Antibody replacements against a RelE/ParE family toxin

Target sequence: MSSAWTLEFTPRARKQLRKLNPQVSERIVRTLRRDMDAGINPRDTWDPLVGQLTGLWKYRIGDYRAIACVEDDRIVVVVIDVDHRSKVYR

Starting antibody Fv: VH: QVQLQQSGAELVKPGASVKLSCKASGYTFTFYAIHWVKQRPGQGLEWIGEIYARSGKANYNQIFEGKATLTVDKSSTTAYLQLSSLTSEDSAVYYCARESLSAVGREYWGQGTSVTVSS VL: DIVMTQSPSSLTVTAGEKVTMTCKSSQSLADYIFEDDYLTWYQQIPGQPPKLLIYWASTRASGVPDRFTGSGSGTDFTLTISSVQAEDLAVYYCQNAFSDSKTFGVGTKLELK

In silico complex, binder last:
Amino acid sequence: MSSAWTLEFTPRARKQLRKLNPQVSERIVRTLRRDMDAGINPRDTWDPLVGQLTGLWKYRIGDYRAIACVEDDRIVVVVIDVDHRSKVYR
Amino acid sequence: QVQLQQSGAELVKPGASVKLSCKASGYTFTFYAIHWVKQRPGQGLEWIGEIYARSGKANYNQIFEGKATLTVDKSSTTAYLQLSSLTSEDSAVYYCARESLSAVGREYWGQGTSVTVSS
Amino acid sequence: DIVMTQSPSSLTVTAGEKVTMTCKSSQSLADYIFEDDYLTWYQQIPGQPPKLLIYWASTRASGVPDRFTGSGSGTDFTLTISSVQAEDLAVYYCQNAFSDSKTFGVGTKLELK
């Protein structure tokens, strides 16, 4: 039995999503919510980042990436950036 | 324990510049934006702008463009507000605040820095 | 920029009274993706930094008493204090967090008789 992890989006990440094509934004949010609802520990499904982004995690949705921090004490994945893979690491 | 420690009070002359600091601790600096807010004596809050600590990108309130410059130093986890061409209207308390991850608000505030512009 | 209009500018009440103050935005603060309103309320006691009171229009921040209720959506928002207490004497500010320019209202000052 796993704890139910929740998904949160920072205001910055939500603004990034509003700037994208609406169909893309809806697909990204739907994909992240669906995969989070599966109850799997996010450290098993998200990929760790390295270098100056060490401590952050990424998730792939087509050509887009979500970057998040994982808060174990609140059982929450907080998405802090969402953008095309060519821009998200800047 | 999240803390935002602001630099001490400034007494400056008209026409000069001043650079205020906001030292962040107790969290990962690059995950959050830092906001700056001005409050003149007996008056309301004015949002100056925000800076994203990871990218160094800033957004400004239009009325502060040309007056305020926001920067960060990732290695010292410090945010800065520079005010140029000071006038008496710049005399105020300046707050830094960190955005909340899940809220649309600023949950953590510095103690404020008083700037007094006098001849 | 989104203009935030607060009313009234001040309220004078007796302890235990219910107070209501409003905040109106010049544009909708609603998020079409998440269906949340980007409206934040702050309390500022004289001589102190602002304190986060309510976010997402109606969610109380940690440690905020039940007597504080935020409501409204779109362009029209309300902060209600069901039974005012002495420690509630402050200026209350709303802030838009929808746009790049996160403007404040001018505030509503709450005083006791």

The target is a type II toxin-antitoxin system RelE/ParE family toxin from Sphingomonadaceae. Its site combines a basic helix bearing Arg12, Arg14, Lys15 and Arg18 with strands and loops where nonpolar Leu53, Leu56, Cys69, Val78 and Ile80 lie near acidic Glu71 and Asp81.

All structures and changes in binding here are computed, not measured. Numbering is sequential along each chain. Each mutant is made from the template, meaning the best design so far, and is compared with it.

1. Heavy-chain Tyr52 rests against target Arg12, and light-chain Phe34 against target Phe9, Arg14, Leu17 and Val29. Is Tyr52 to Ile with Phe34 to Leu a gain, a loss or neutral for binding? A large predicted loss. The mutant cannot be placed reliably on the target, so contacts offer no explanation and neither replacement can be singled out.

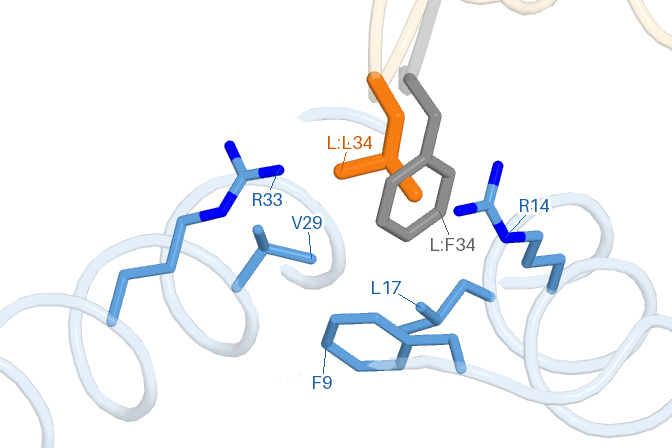
Light-chain Phe34 (gray) to Leu (orange), with target Phe9, Arg14, Leu17 and Val29 in blue. The close-ups each come from a single predicted structure, whose polar contacts are dashed; a bond that most other predictions lack is treated as absent in the text.

2. Heavy-chain Arg54 forms a salt bridge with target Asp81, touches Leu53 and hydrogen-bonds to the Val88 and Arg90 backbone, but lies near target Arg12. How does Arg54 to Phe change affinity? It is predicted to raise it, and the mutant becomes the template. The ring lies against target Ile80 and Asp81. Nonpolar packing and relief from charge repulsion probably outweigh the lost polar bonds.

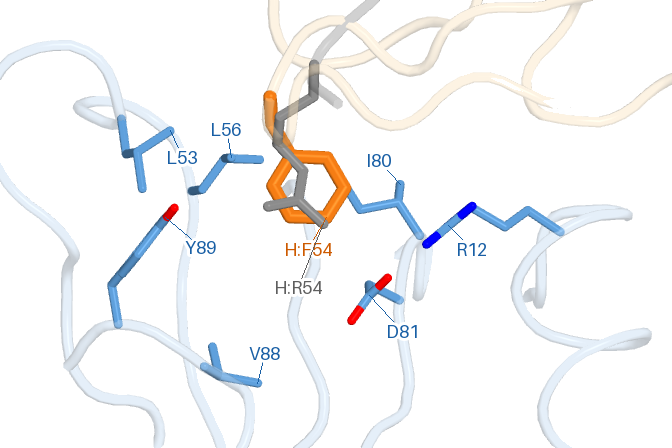
Heavy-chain Arg54 to Phe, with target Arg12, Ile80 and Asp81.

3. Heavy-chain Ala33 makes no lasting contact with the target. After Ala33 to Asp, how well does the antibody bind? Less well than before, by prediction. Asp33 gains a salt bridge to target Arg12, which may not repay the cost of stripping water from a carboxylate.

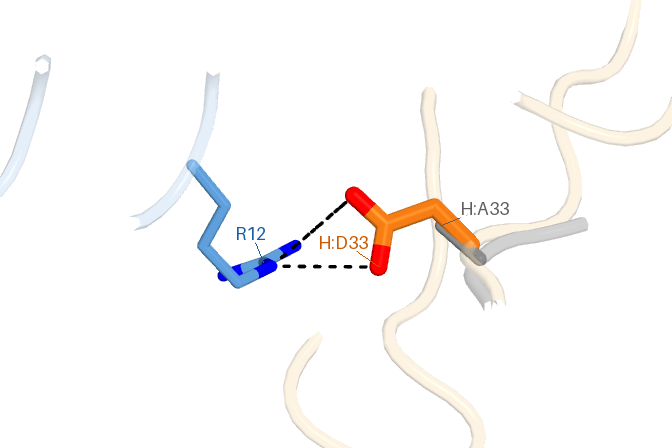
Heavy-chain Ala33 to Asp, with target Arg12.

4. Heavy-chain Ser102, in CDR-H3, only grazes target Glu8 and Arg74. Is Ser102 to Thr an upgrade? Yes, a predicted upgrade, and it is kept. Thr102 settles against target Glu8 and Val78, plausibly because its extra methyl fills a small gap.

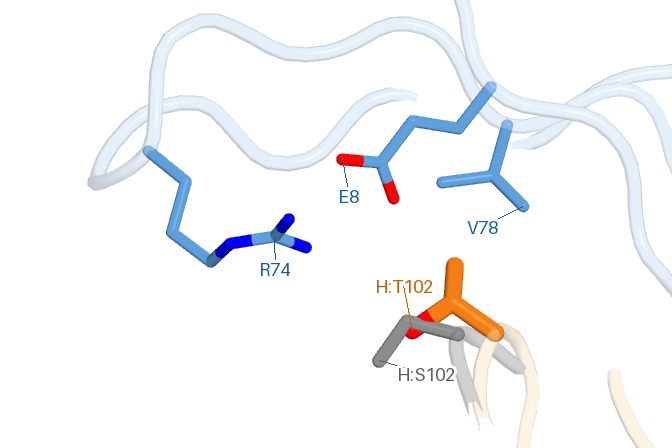
Heavy-chain Ser102 to Thr, with target Glu8, Arg74 and Val78.

5. Heavy-chain Leu101 contacts target Thr10 and Val78, and heavy-chain Val104 contacts target Pro11. Is binding lost with Leu101 to Lys and Val104 to Asp? No, a gain is predicted, and both enter the template. Lys101 keeps leucine's partners, adds target Cys69 and forms a salt bridge with target Glu71, while Asp104 has no stable partner. Lysine's nonpolar stem and charged tip seem suited to this patch, but neither replacement is tested alone.

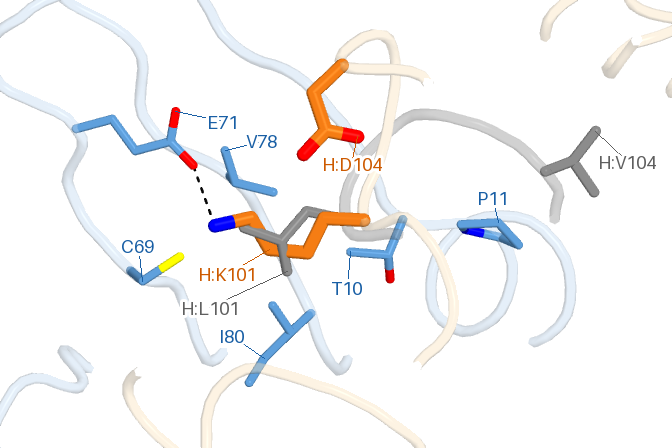
Heavy-chain Leu101 to Lys and Val104 to Asp, with target Pro11, Cys69, Glu71 and Val78.

6. Heavy-chain Phe31 covers target Gly55, Leu56 and Cys69, while heavy-chain Tyr52 meets target Arg12. Does the antibody bind better with Phe31 to Ile and Tyr52 to Phe? No, it is predicted to bind worse. Ile31 trades its patch for target Ile80, and Phe52 touches target Arg12, Ile80 and Asp81. Uncovering the patch may be the cost, though this pair cannot establish that.

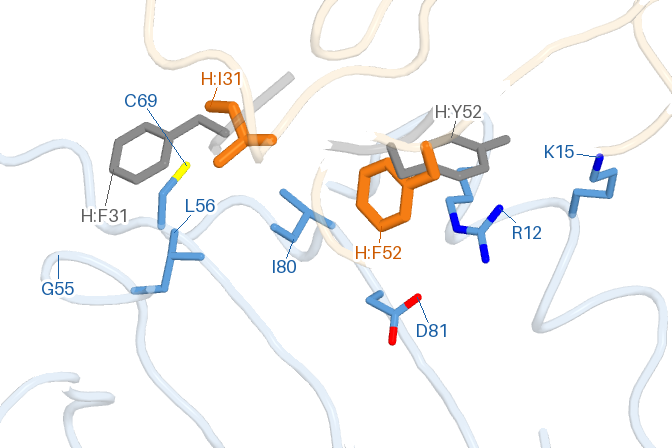
Heavy-chain Phe31 to Ile and Tyr52 to Phe, with target Arg12, Leu56, Cys69 and Ile80.

7. Heavy-chain Tyr52 leans on target Arg12, and heavy-chain Ala103 brushes target Glu8. Does Tyr52 to Phe with Ala103 to Ile count as gain, loss or neutral? A large computed loss. Phe52 still meets Arg12, and Ile103 just reaches target Pro11. These contacts do not explain so steep a drop.

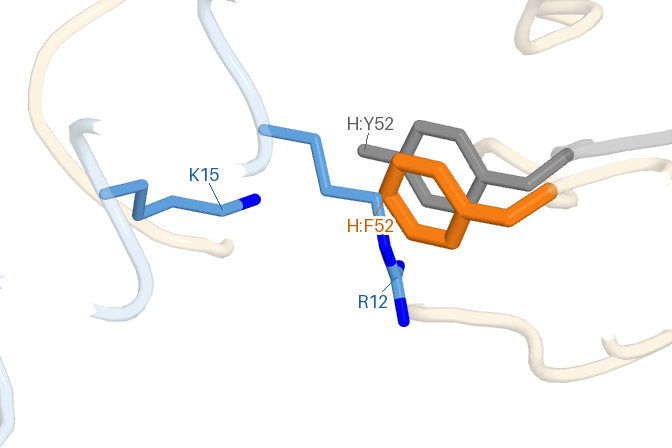
Heavy-chain Tyr52 to Phe, with target Arg12 and Lys15.

8. Heavy-chain Tyr32 has no consistent target partner, whereas heavy-chain Tyr52 has target Arg12. What do Tyr32 to Leu and Tyr52 to Phe do to affinity? They are expected to lower it greatly. Leu32 grazes target Thr10, and Phe52 adds target Ile80 and Asp81. Heavy-chain Phe54 leaves target Ile80 and heavy-chain Lys101 leaves target Cys69, suggesting that the loops shift.

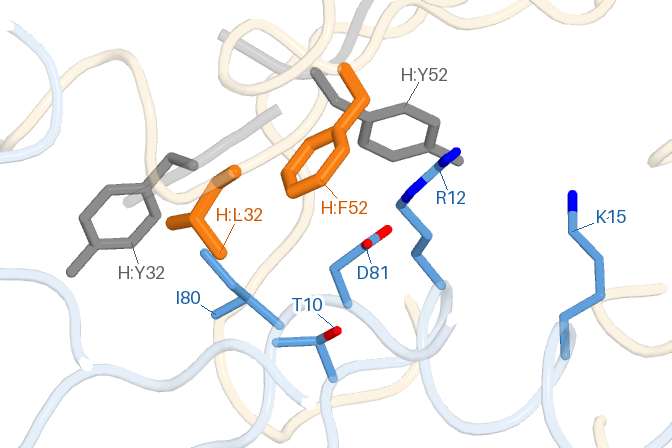
Heavy-chain Tyr32 to Leu and Tyr52 to Phe, with target Thr10, Arg12, Ile80 and Asp81.

9. Light-chain Tyr32, in CDR-L1, lies against target Arg18. How well does the antibody bind after Tyr32 to Phe? Predicted binding is weaker than before. Phe32 holds no regular contact, and neighboring light-chain Ile33 also loses Arg18. The hydroxyl may help seat this loop against the helix.

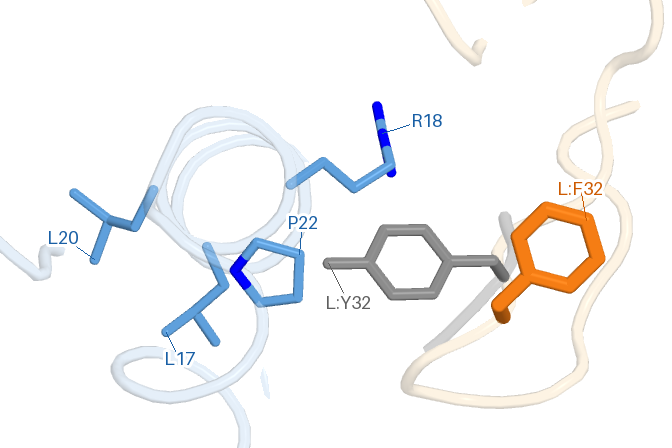
Light-chain Tyr32 to Phe, with target Leu17, Arg18 and Pro22.

10. Light-chain Tyr38 hydrogen-bonds to target Arg14 and contacts both it and Arg18. Light-chain Phe98 holds target Arg18 through packing and a backbone hydrogen bond. Is Tyr38 to Arg with Phe98 to Ile an upgrade? No, a severe predicted downgrade. No trustworthy bound arrangement emerges. Removing two rings and adding positive charge beside two arginines could both contribute.

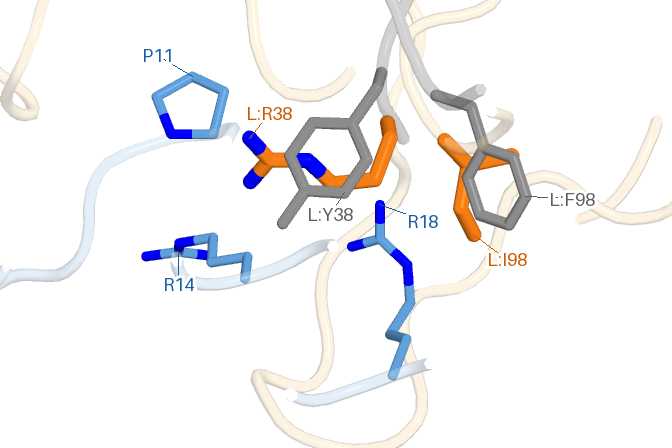
Light-chain Tyr38 to Arg and Phe98 to Ile, with target Pro11, Arg14 and Arg18.

11. Heavy-chain Tyr32, in CDR-H1, lacks a persistent target contact. Is binding lost with Tyr32 to Leu alone? Yes, predicted binding declines sharply, so this replacement could account for mutant 8. Leu32 skims target Thr10, while heavy-chain Phe31, Phe54 and Lys74 lose target Gly55, Ile80 and Gln52, respectively. The tyrosine probably supports the residues that do make contact.

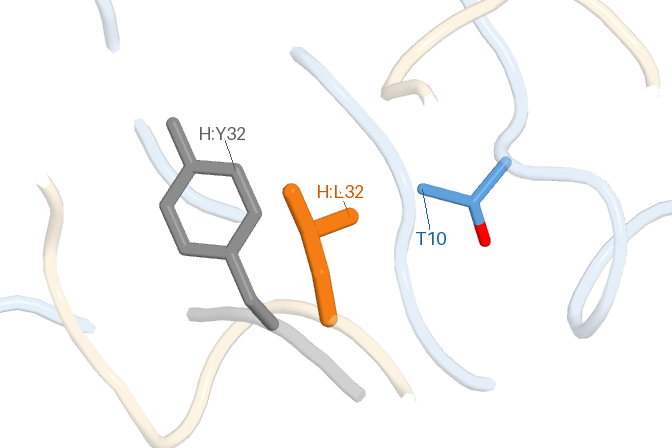
Heavy-chain Tyr32 to Leu, with target Thr10.

12. Heavy-chain Glu99, in CDR-H3, has no firm hold on the target. Does Glu99 to Asp make the antibody bind better? No, modelled binding is about the same, and the template keeps Glu99. Asp99 also finds no partner, so shortening the side chain while keeping its charge seems to matter little.

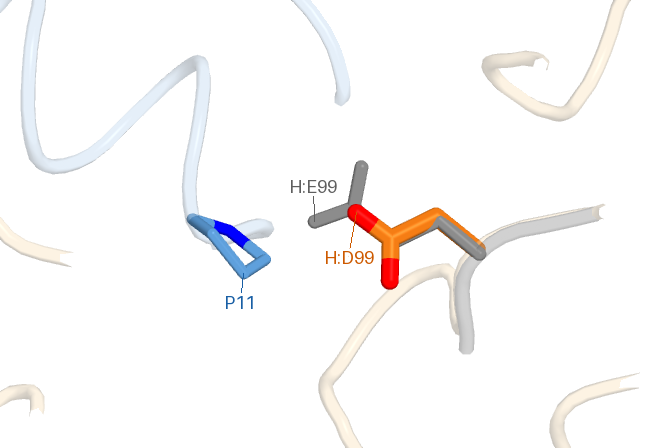
Heavy-chain Glu99 to Asp, with target Pro11.

13. Heavy-chain Phe31 spans target Gly55, Leu56 and Cys69. Is Phe31 to Ile alone a gain, a loss or neutral? A predicted loss, as in mutant 6. Ile31 reaches target Cys69 and Ile80 but misses Gly55 and Leu56, and heavy-chain Lys101 loses Cys69. A flat ring apparently covers this surface better than a shorter, branched chain.

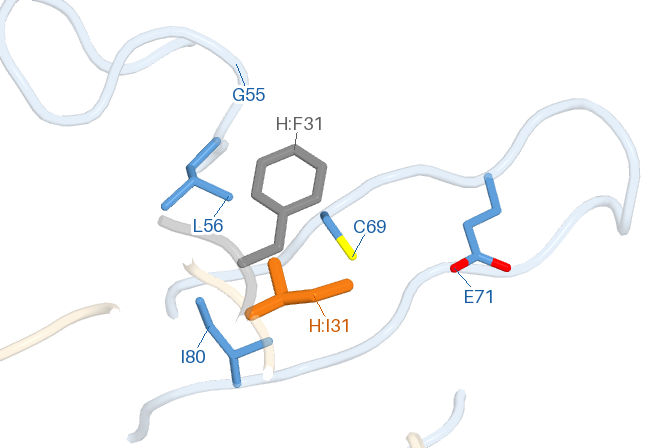
Heavy-chain Phe31 to Ile, with target Gly55, Leu56, Cys69 and Ile80.

14. Light-chain Tyr38 engages target Arg14 and Arg18, while light-chain Ser99 lightly brushes target Lys15 and Arg18. How does affinity respond to Tyr38 to Asn with Ser99 to Gly? It is predicted to fall. Asn38 scarcely reaches Arg18, and Gly99 scarcely reaches Lys15. Asparagine is probably too short to stand in for the ring, although glycine may also loosen CDR-L3.

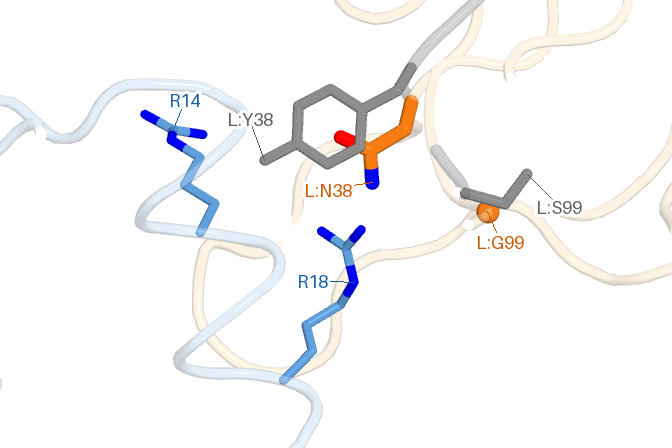
Light-chain Tyr38 to Asn and Ser99 to Gly, with target Arg14 and Arg18.

15. Heavy-chain Tyr52 sits against target Arg12, and light-chain Tyr32 against target Arg18. After Tyr52 to His and Tyr32 to Phe, how well does the antibody bind? Far less well, according to the prediction. His52 keeps Arg12 and adds a hydrogen bond to it, while the light chain loses the same contacts as in mutant 9. The steeper fall suggests that histidine adds a cost, one its contacts do not explain.

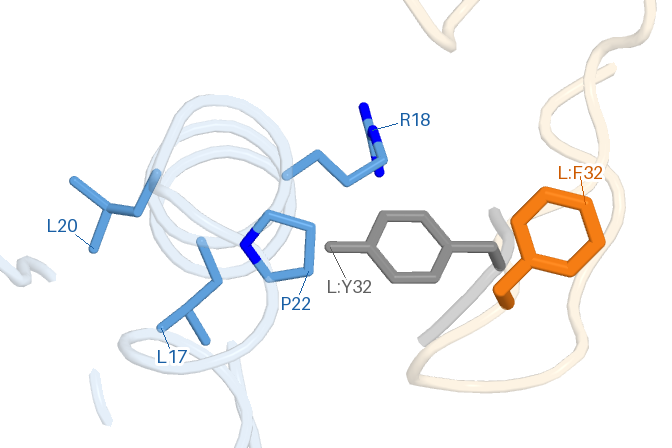
Light-chain Tyr32 to Phe, with target Leu17, Arg18, Leu20 and Pro22.

16. Heavy-chain Thr30 only skirts target Gln52, Leu56 and Ile80, and heavy-chain Phe54 contacts target Leu56, Ile80, Asp81 and Tyr89. Is Thr30 to Ile with Phe54 to His an upgrade? Yes, a computed upgrade, and both are kept. Ile30 nestles against target Leu53 and Leu56. His54 gives up Tyr89 but retains the other contacts and hydrogen-bonds to Asp81. Added nonpolar packing and a polar ring beside an acid could each help, and their shares are unknown.

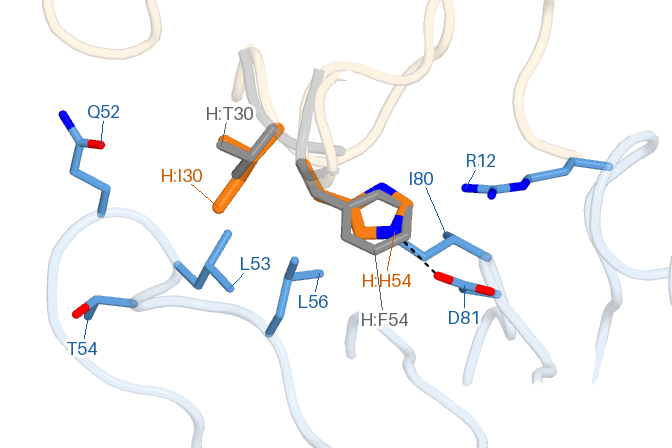
Heavy-chain Thr30 to Ile and Phe54 to His, with target Leu53, Leu56, Ile80 and Asp81.

Mutant 16 is the best design overall, predicted to bind far better than the start and with a confidently modelled interface. Its replacements are all in the heavy chain: Thr30 to Ile, Arg54 to His, Leu101 to Lys, Ser102 to Thr and Val104 to Asp.

Final sequence: VH: QVQLQQSGAELVKPGASVKLSCKASGYTFIFYAIHWVKQRPGQGLEWIGEIYAHSGKANYNQIFEGKATLTVDKSSTTAYLQLSSLTSEDSAVYYCARESKTADGREYWGQGTSVTVSS VL: DIVMTQSPSSLTVTAGEKVTMTCKSSQSLADYIFEDDYLTWYQQIPGQPPKLLIYWASTRASGVPDRFTGSGSGTDFTLTISSVQAEDLAVYYCQNAFSDSKTFGVGTKLELK

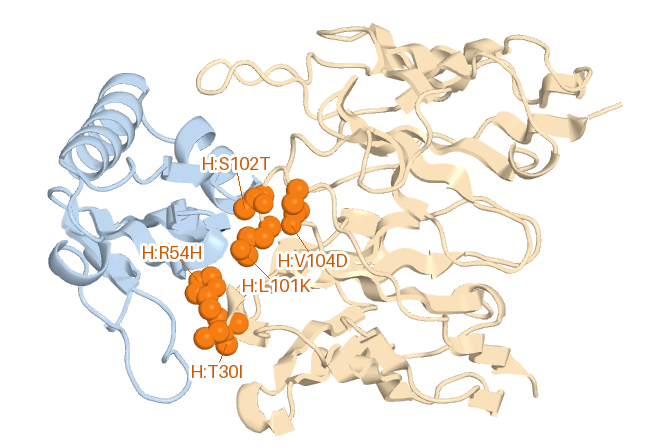
The whole final complex, with the target pale blue, the antibody pale orange and side chains that differ from the start as orange spheres.

Along the target's basic helix, the predictions favor keeping the light chain's aromatic residues: Tyr32 with its hydroxyl, and Phe34, Tyr38 and Phe98, though these three are replaced only in double mutants. Light-chain Asp31, Asp36 and Asp100 supply salt bridges to target Arg18, Arg14 and Lys15, respectively. Heavy-chain Tyr52 also appears worth keeping against target Arg12, although it is never replaced alone.

Over the strands and loops, the predictions favor heavy-chain side chains that pack closely and complement nearby acids: Phe at 31, Thr at 102 and a ring at 54, with support from paired replacements for Ile at 30 and Lys at 101. They disfavor Arg at heavy-chain 54, near target Arg12, and Asp at heavy-chain 33 despite its salt bridge. They also disfavor trading the rings at heavy-chain 31 and 32 for branched aliphatic side chains, even though the second makes no lasting contact with the target.